Substitutions in a Minibinder Directed at an Archaeal DsrE Family Protein

The target was a DsrE family protein from Archaea, with the sequence: MPGALYLLLSGPADAGRALELLRLAESQAGSGDHGVAVLLQGDAVAWLAGGDSDEATGAPLAEAQSTLQVISELGGAVFACSHSLAERGIVPALKVREALAPQRVSQAIARGWQVISG

The starting design was an 84-residue minibinder: SKIDMKAFQAFKASPPVKELFRLLARLKKKARRGELTREDVEEFERAKERYVAELERLVSSPIVIRIFKDRVNRYHRQLERLAR

The two are predicted to dock like this:
Amino acid sequence: MPGALYLLLSGPADAGRALELLRLAESQAGSGDHGVAVLLQGDAVAWLAGGDSDEATGAPLAEAQSTLQVISELGGAVFACSHSLAERGIVPALKVREALAPQRVSQAIARGWQVISG
Amino acid sequence: SKIDMKAFQAFKASPPVKELFRLLARLKKKARRGELTREDVEEFERAKERYVAELERLVSSPIVIRIFKDRVNRYHRQLERLAR
């Protein structure tokens, strides 16, 4: 069965949208019926940031990072756009594969995967 | 208040967390084959107890604790529905 690439574009400034997409990706990874990949691009790479935060900022960050870890443990792939990370000076606080976003999206399309963005 | 991200990173890397999600992945596979048993769900519940104990030991934020408890409880309920 074809899988899904979840293209996460929303950063912590739009946490509700981002977390909803991540929860969907987690549910798909947990089903085991489809391949799942998450690609963080643009502002969404801020979900990979480290350092202490107040609770209003830190709780969504903790949820996002834990959800990405769960997706990976369930066999999903987690990518981060290398240009987006570099532009924002972000060193990932969890294990991710750095990638060029156009290549990953193109590869997903070539494999017949759905690309779901948010 | 404040979320201690170093403590949170330690929690994520801890053996109870890794064990729980590796077990979840194995049990989801058994469920797809129609082979999930009540004994499997009891094993998950014990792993969940170790997970929650570690969560409460390392994470101080009640909001984060609730979010993570809710997620593992959801997985527990999903497995219960699938067990023979």

All structures and binding outcomes described here were predicted by computation, and none was measured.

Round 1. The binder substitutions p.Lys2Glu + p.Ile3Arg + p.Val17Leu left the ranking essentially unchanged. In the N-terminal loop, position 2 lost its contact with target Asp52, and position 3 lost its backbone hydrogen bond to Ser53 and its packing against Glu55 and Gly58. In helix 2, Leu17 settled against target Gln69 and Arg22 formed a salt bridge with Glu73, perhaps offsetting those losses. The starting design remained the baseline.

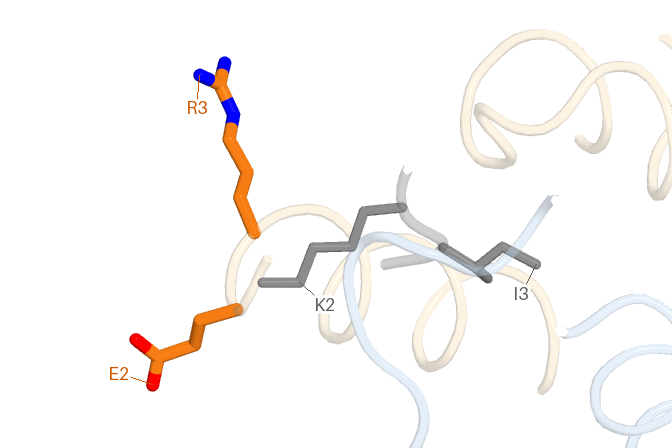
The p.Lys2Glu + p.Ile3Arg sites, with the old binder superposed on the new pose, old side chains gray and new ones orange (target residues, blue elsewhere, are too distant to appear). The close-ups each come from a single predicted structure, whose polar contacts are dashed; the text counts only contacts that most of the models share.

Round 2. The substitution p.Arg71Lys, in helix 4, ranked worse. Arg71 had formed a salt bridge with target Glu26 and hydrogen bonds to Ser66 and Thr67, whereas the lysine variant could not be placed reliably. Positive charge alone was apparently insufficient, probably because an amine cannot bridge several partners as a guanidinium group can.

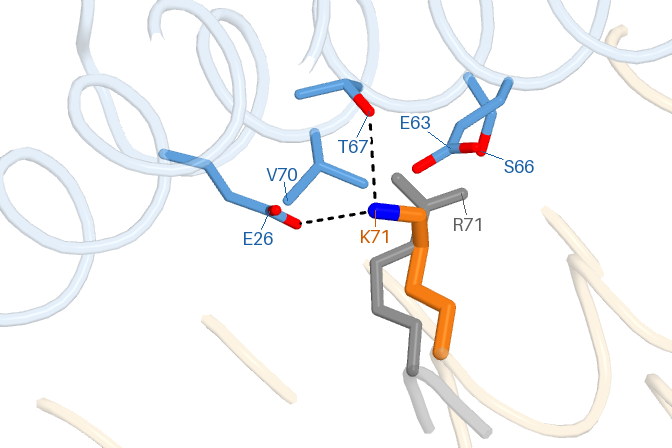
The p.Arg71Lys site with target Glu26, Glu63, Ser66, Thr67 and Val70.

Round 3. Also in helix 4, p.Phe68Leu was expected to enhance affinity greatly and became the baseline. Phenylalanine had rested against target Ser66, which leucine only grazed, while binder Arg71 gained packing against target Thr67. The ring may have crowded this patch, although these small contact changes did not fully explain the gain.

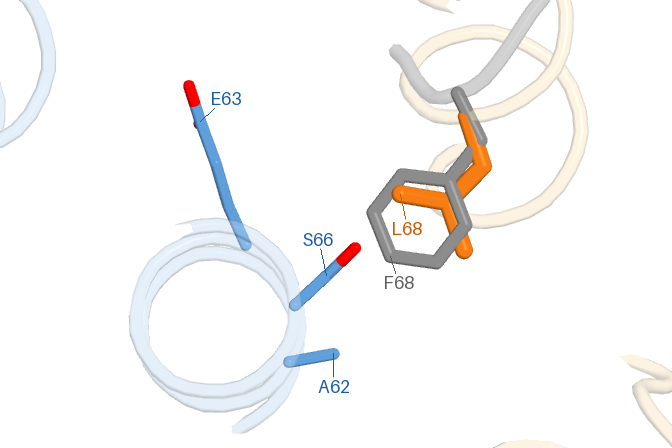
The p.Phe68Leu site with target Ala62, Glu63 and Ser66.

Round 4. The combination p.Ser1Asp + p.Ile67Tyr + p.Arg71Asn was computed to be strongly unfavorable. The binder adopted a different pose, in which its N-terminus no longer hydrogen-bonded to target Glu55. In helix 4, position 67 left target Glu63 for a marginal contact with Ala93, and Asn71 merely brushed Gln69. Losing the arginine network plausibly contributed, but its effect was not isolated.

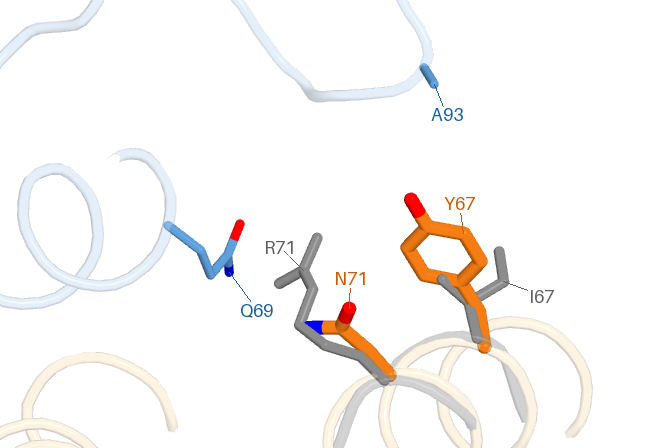
The p.Ile67Tyr + p.Arg71Asn sites with target Gln69 and Ala93, the old binder superposed on the new pose.

Round 5. In helix 1, p.Met5Ser was expected to reduce affinity. Methionine had lain against target Gly51, Asp52 and Leu61. Serine kept the backbone hydrogen bond to Asp52 and added a bond to the Gly51 backbone, but no longer reached Leu61. Nonpolar reach thus seemed more valuable here than another polar bond.

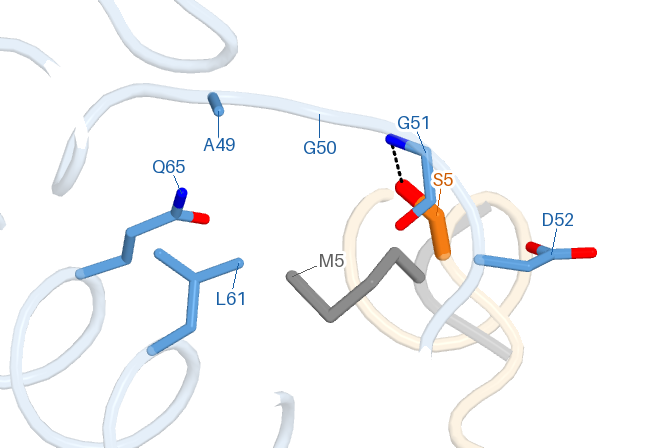
The p.Met5Ser site with target Gly51, Asp52, Leu61 and Gln65.

Round 6. With p.Leu68Asn in helix 4, the design ranked far worse. Asparagine gained a hydrogen bond to target Ser66, but binder Arg71 lost its own bond to that serine, and binder Val64 parted from target Ala59. The amide may have competed with the arginine for a partner.

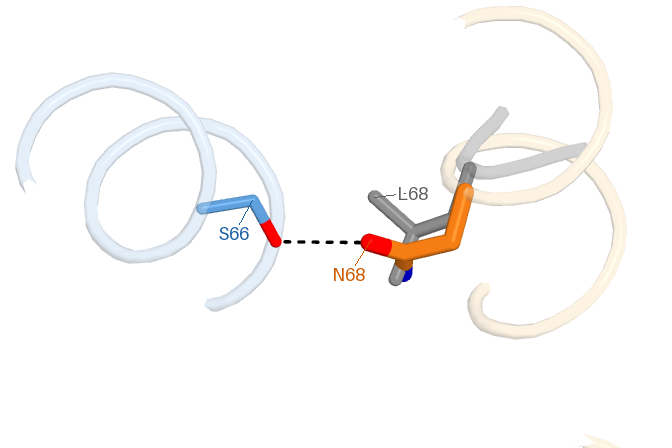
The p.Leu68Asn site with target Ser66.

Round 7. Together, p.Met5Ile + p.Phe21Asn + p.Ile67Val were expected to reduce affinity sharply. The pose shifted, leaving Ile5 in helix 1 without a stable partner. In helix 2, Asn21 lacked the ring's packing against target Val70 and Glu73, and in helix 4, Val67 lost target Glu63. Three nonpolar contacts changed at once, so none could be blamed alone.

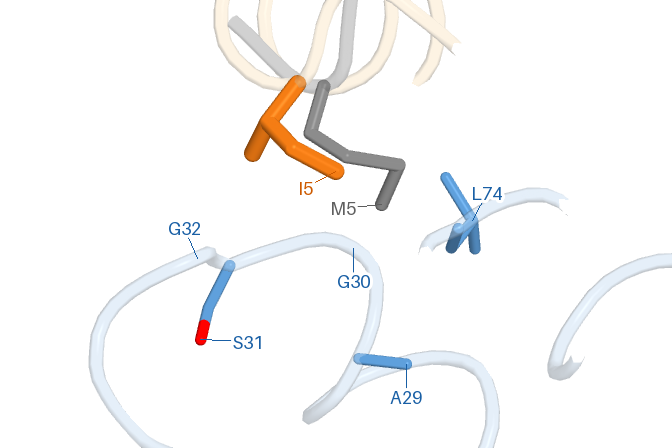
The p.Met5Ile site with target Ala29 to Gly32 and Leu74, the old binder superposed on the new pose.

Round 8. The variant p.Ile3Leu + p.Lys12Leu + p.Leu68Glu ranked better and became the baseline. Loop residue Leu3 retained the backbone bond to target Ser53 and the contact with Gly58. In helix 1, Leu12 gave up lysine's hydrogen bonds and packed against target Gln65 and Ser66, while binder Met5 and Phe8 gained contacts with target Ala62 and Ser66, respectively. In helix 4, Glu68 hydrogen-bonded to Ser66 and, unlike asparagine, did so with the Arg71 bond intact. Closer seating of helix 1 may have helped, but no single substitution could be credited.

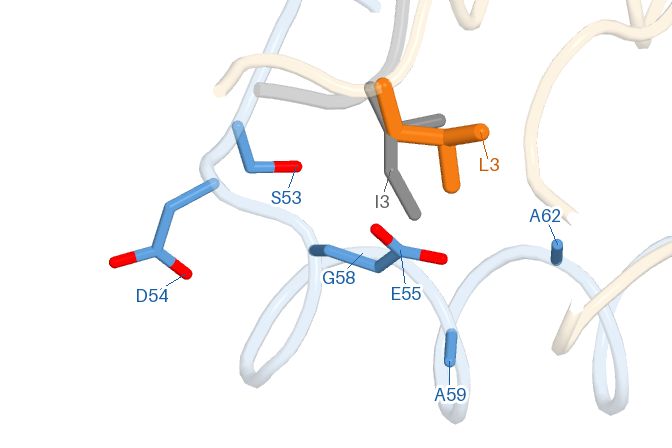
The p.Ile3Leu site with target Ser53, Glu55, Gly58 and Ala59.

Round 9. The helix 4 substitution p.Tyr75Met was computed to be highly unfavorable. Tyrosine had hydrogen-bonded to target Glu26, which methionine scarcely reached, and the recently gained contacts of binder Met5 and Phe8 disappeared. A hydroxyl held out on a rigid ring probably suited this carboxylate better than a flexible side chain with no donor.

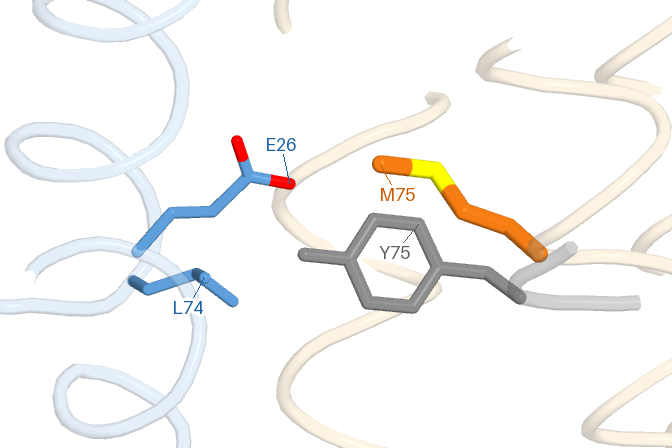
The p.Tyr75Met site with target Glu26 and Leu74.

Round 10. A design carrying p.Lys2Arg + p.Phe8Leu + p.Glu68Lys ranked far worse. In the baseline, loop residue Lys2 had contacted target Asp52, Phe8 in helix 1 had covered Ala62 and Ser66, and Glu68 in helix 4 had bonded to Ser66. The variant yielded no dependable pose, so any role for the missing ring or the reversed charge near binder Arg71 remained conjecture.

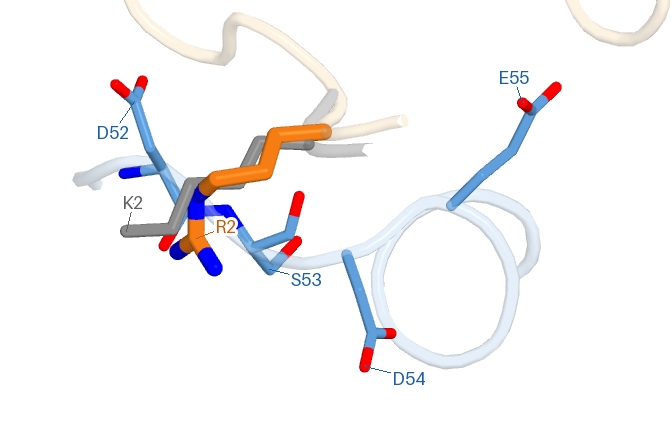
The p.Lys2Arg site with target Asp52 to Glu55.

Round 11. For p.Lys2Leu + p.Leu3Gly + p.Arg71Gln, a large reduction in affinity was expected. The binder's placement was again uncertain, so new contacts could not be assigned. Glycine may have loosened the loop that paired with target Ser53, and neutral glutamine in helix 4 could not reproduce the salt bridge to target Glu26, but these effects were not separated.

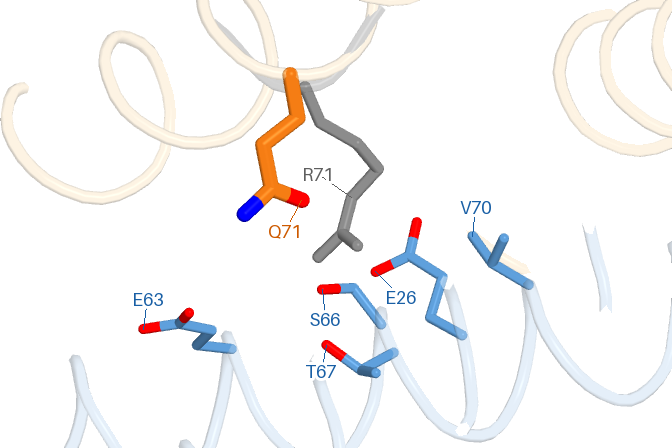
The p.Arg71Gln site with target Glu26, Ser66, Thr67 and Val70, the variant superposed on the earlier pose.

Round 12. In helix 2, p.Val17Phe was computed to be favorable and was carried into the baseline. Valine had made no lasting contact, whereas phenylalanine lay across target Gln69, Val70 and Glu73. The larger ring presumably spanned a gap, covering the target valine and the aliphatic portions of its polar neighbors.

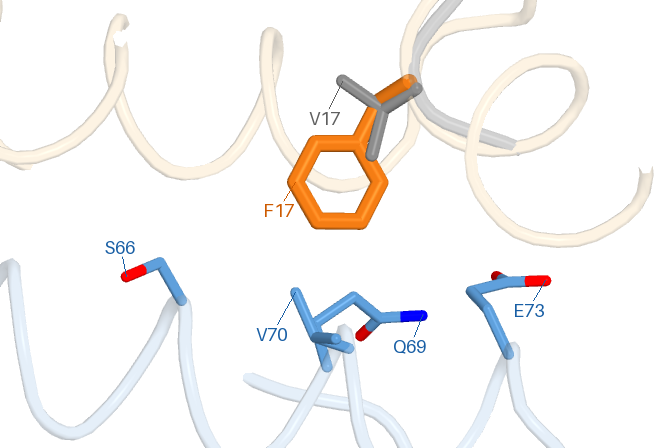
The p.Val17Phe site with target Ser66, Gln69, Val70 and Glu73.

Round 13. The loop substitution p.Lys2His was computed to be neutral and was not retained. Lysine had only skimmed target Ser53 and Asp54, while histidine packed against Asp52 and hydrogen-bonded to it. Binder Ser1 also gained a bond to target Glu55. Such bonds at a chain end may do little more than replace bonds to water.

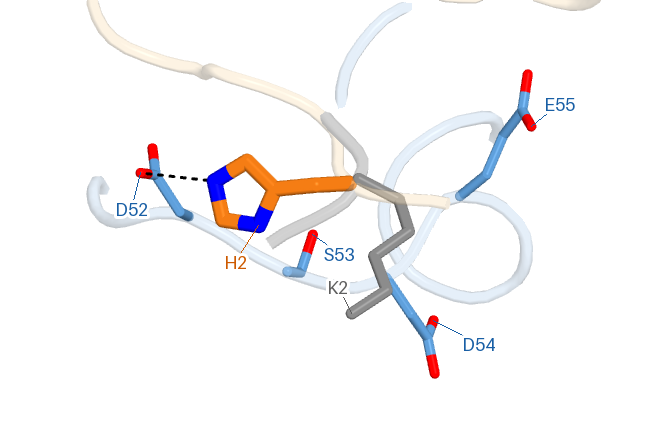
The p.Lys2His site with target Asp52 to Glu55.

Round 14. Early in helix 4, p.Ile63Arg ranked about level with the baseline, which was kept. Packing moved from target Glu55 to Ala59, and the arginine formed no salt bridge despite the nearby carboxylate.

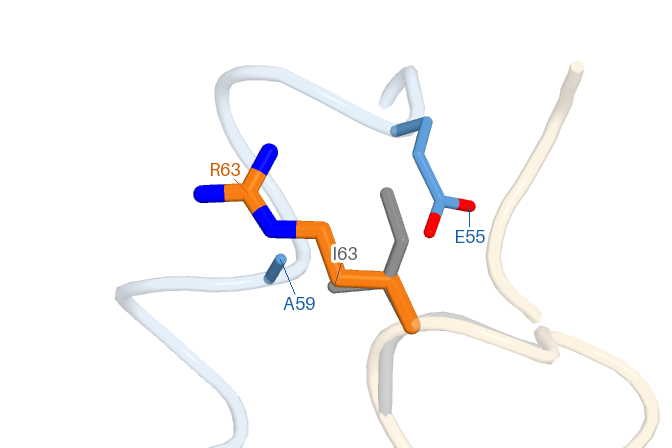
The p.Ile63Arg site with target Glu55 and Ala59.

Round 15. At the same position, p.Ile63Lys was expected to leave affinity largely unaltered and was not adopted. Lysine likewise exchanged target Glu55 for Ala59, suggesting that its aliphatic stem was an adequate replacement for isoleucine.

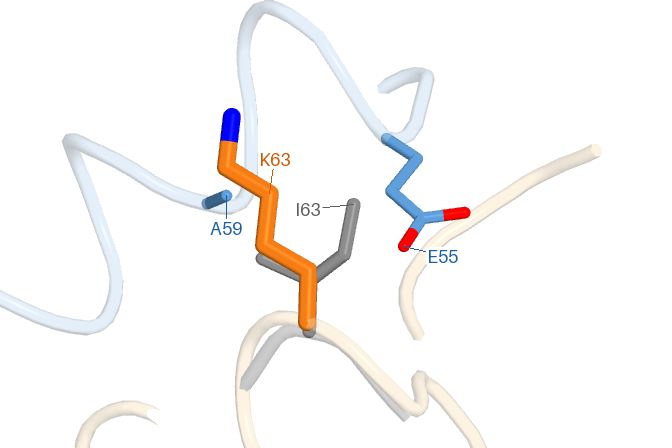
The p.Ile63Lys site with target Glu55 and Ala59.

Round 16. The substitution p.Ile63Glu made no appreciable difference to the ranking, and the baseline stood. Glutamate also rested against target Ala59 instead of Glu55. Because opposite charges and a nonpolar residue fared alike, this position probably lay at a tolerant edge of the interface.

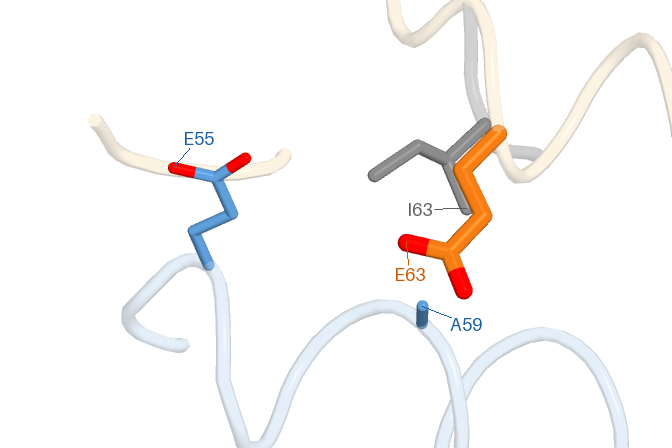
The p.Ile63Glu site with target Glu55 and Ala59.

Round 17. Farther along helix 4, p.Gln78Glu was computed to be neutral and was not carried forward. Neither side chain engaged the target persistently, which may explain why the added charge mattered little.

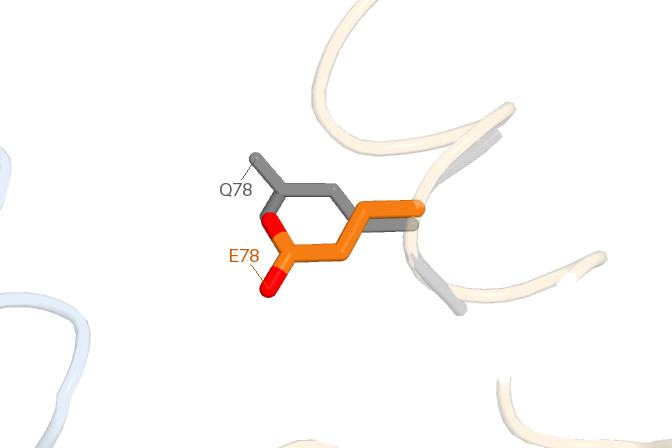
The p.Gln78Glu site, with no target residue near enough to be drawn.

The best design overall came from round 12. It carried p.Ile3Leu + p.Lys12Leu + p.Val17Phe + p.Phe68Glu, ranked far better than the start and had a confidently predicted interface. Its sequence was: SKLDMKAFQAFLASPPFKELFRLLARLKKKARRGELTREDVEEFERAKERYVAELERLVSSPIVIRIEKDRVNRYHRQLERLAR

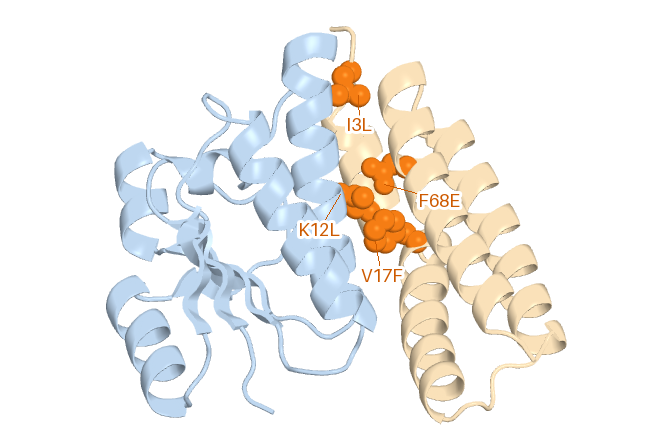
The final complex, with the target pale blue, the binder pale orange and side chains differing from the start as orange spheres.

Taken together, the predictions favored a polar anchor on binder helix 4, with Arg71 engaging target Glu26, Ser66 and Thr67, and Tyr75 also bonding to Glu26. Around it, they favored nonpolar side chains with sufficient reach: Met5 against target Gly51, Leu61 and Ala62, and Phe17 across target Gln69, Val70 and Glu73. Binder Leu3, Phe8, Leu12, Phe21 and Ile67 supplied further packing, although these positions were varied only in combinations. At binder position 68, leucine was much preferred to phenylalanine or asparagine, while glutamate ranked well alongside two other substitutions. Binder positions 63 and 78 tolerated changes of charge, and position 2 accepted histidine. The predictions weighed against replacing Arg71, even with lysine, exchanging Tyr75 for methionine, shortening Met5 to serine, or adding a hydrogen bond at the expense of the arginine's network.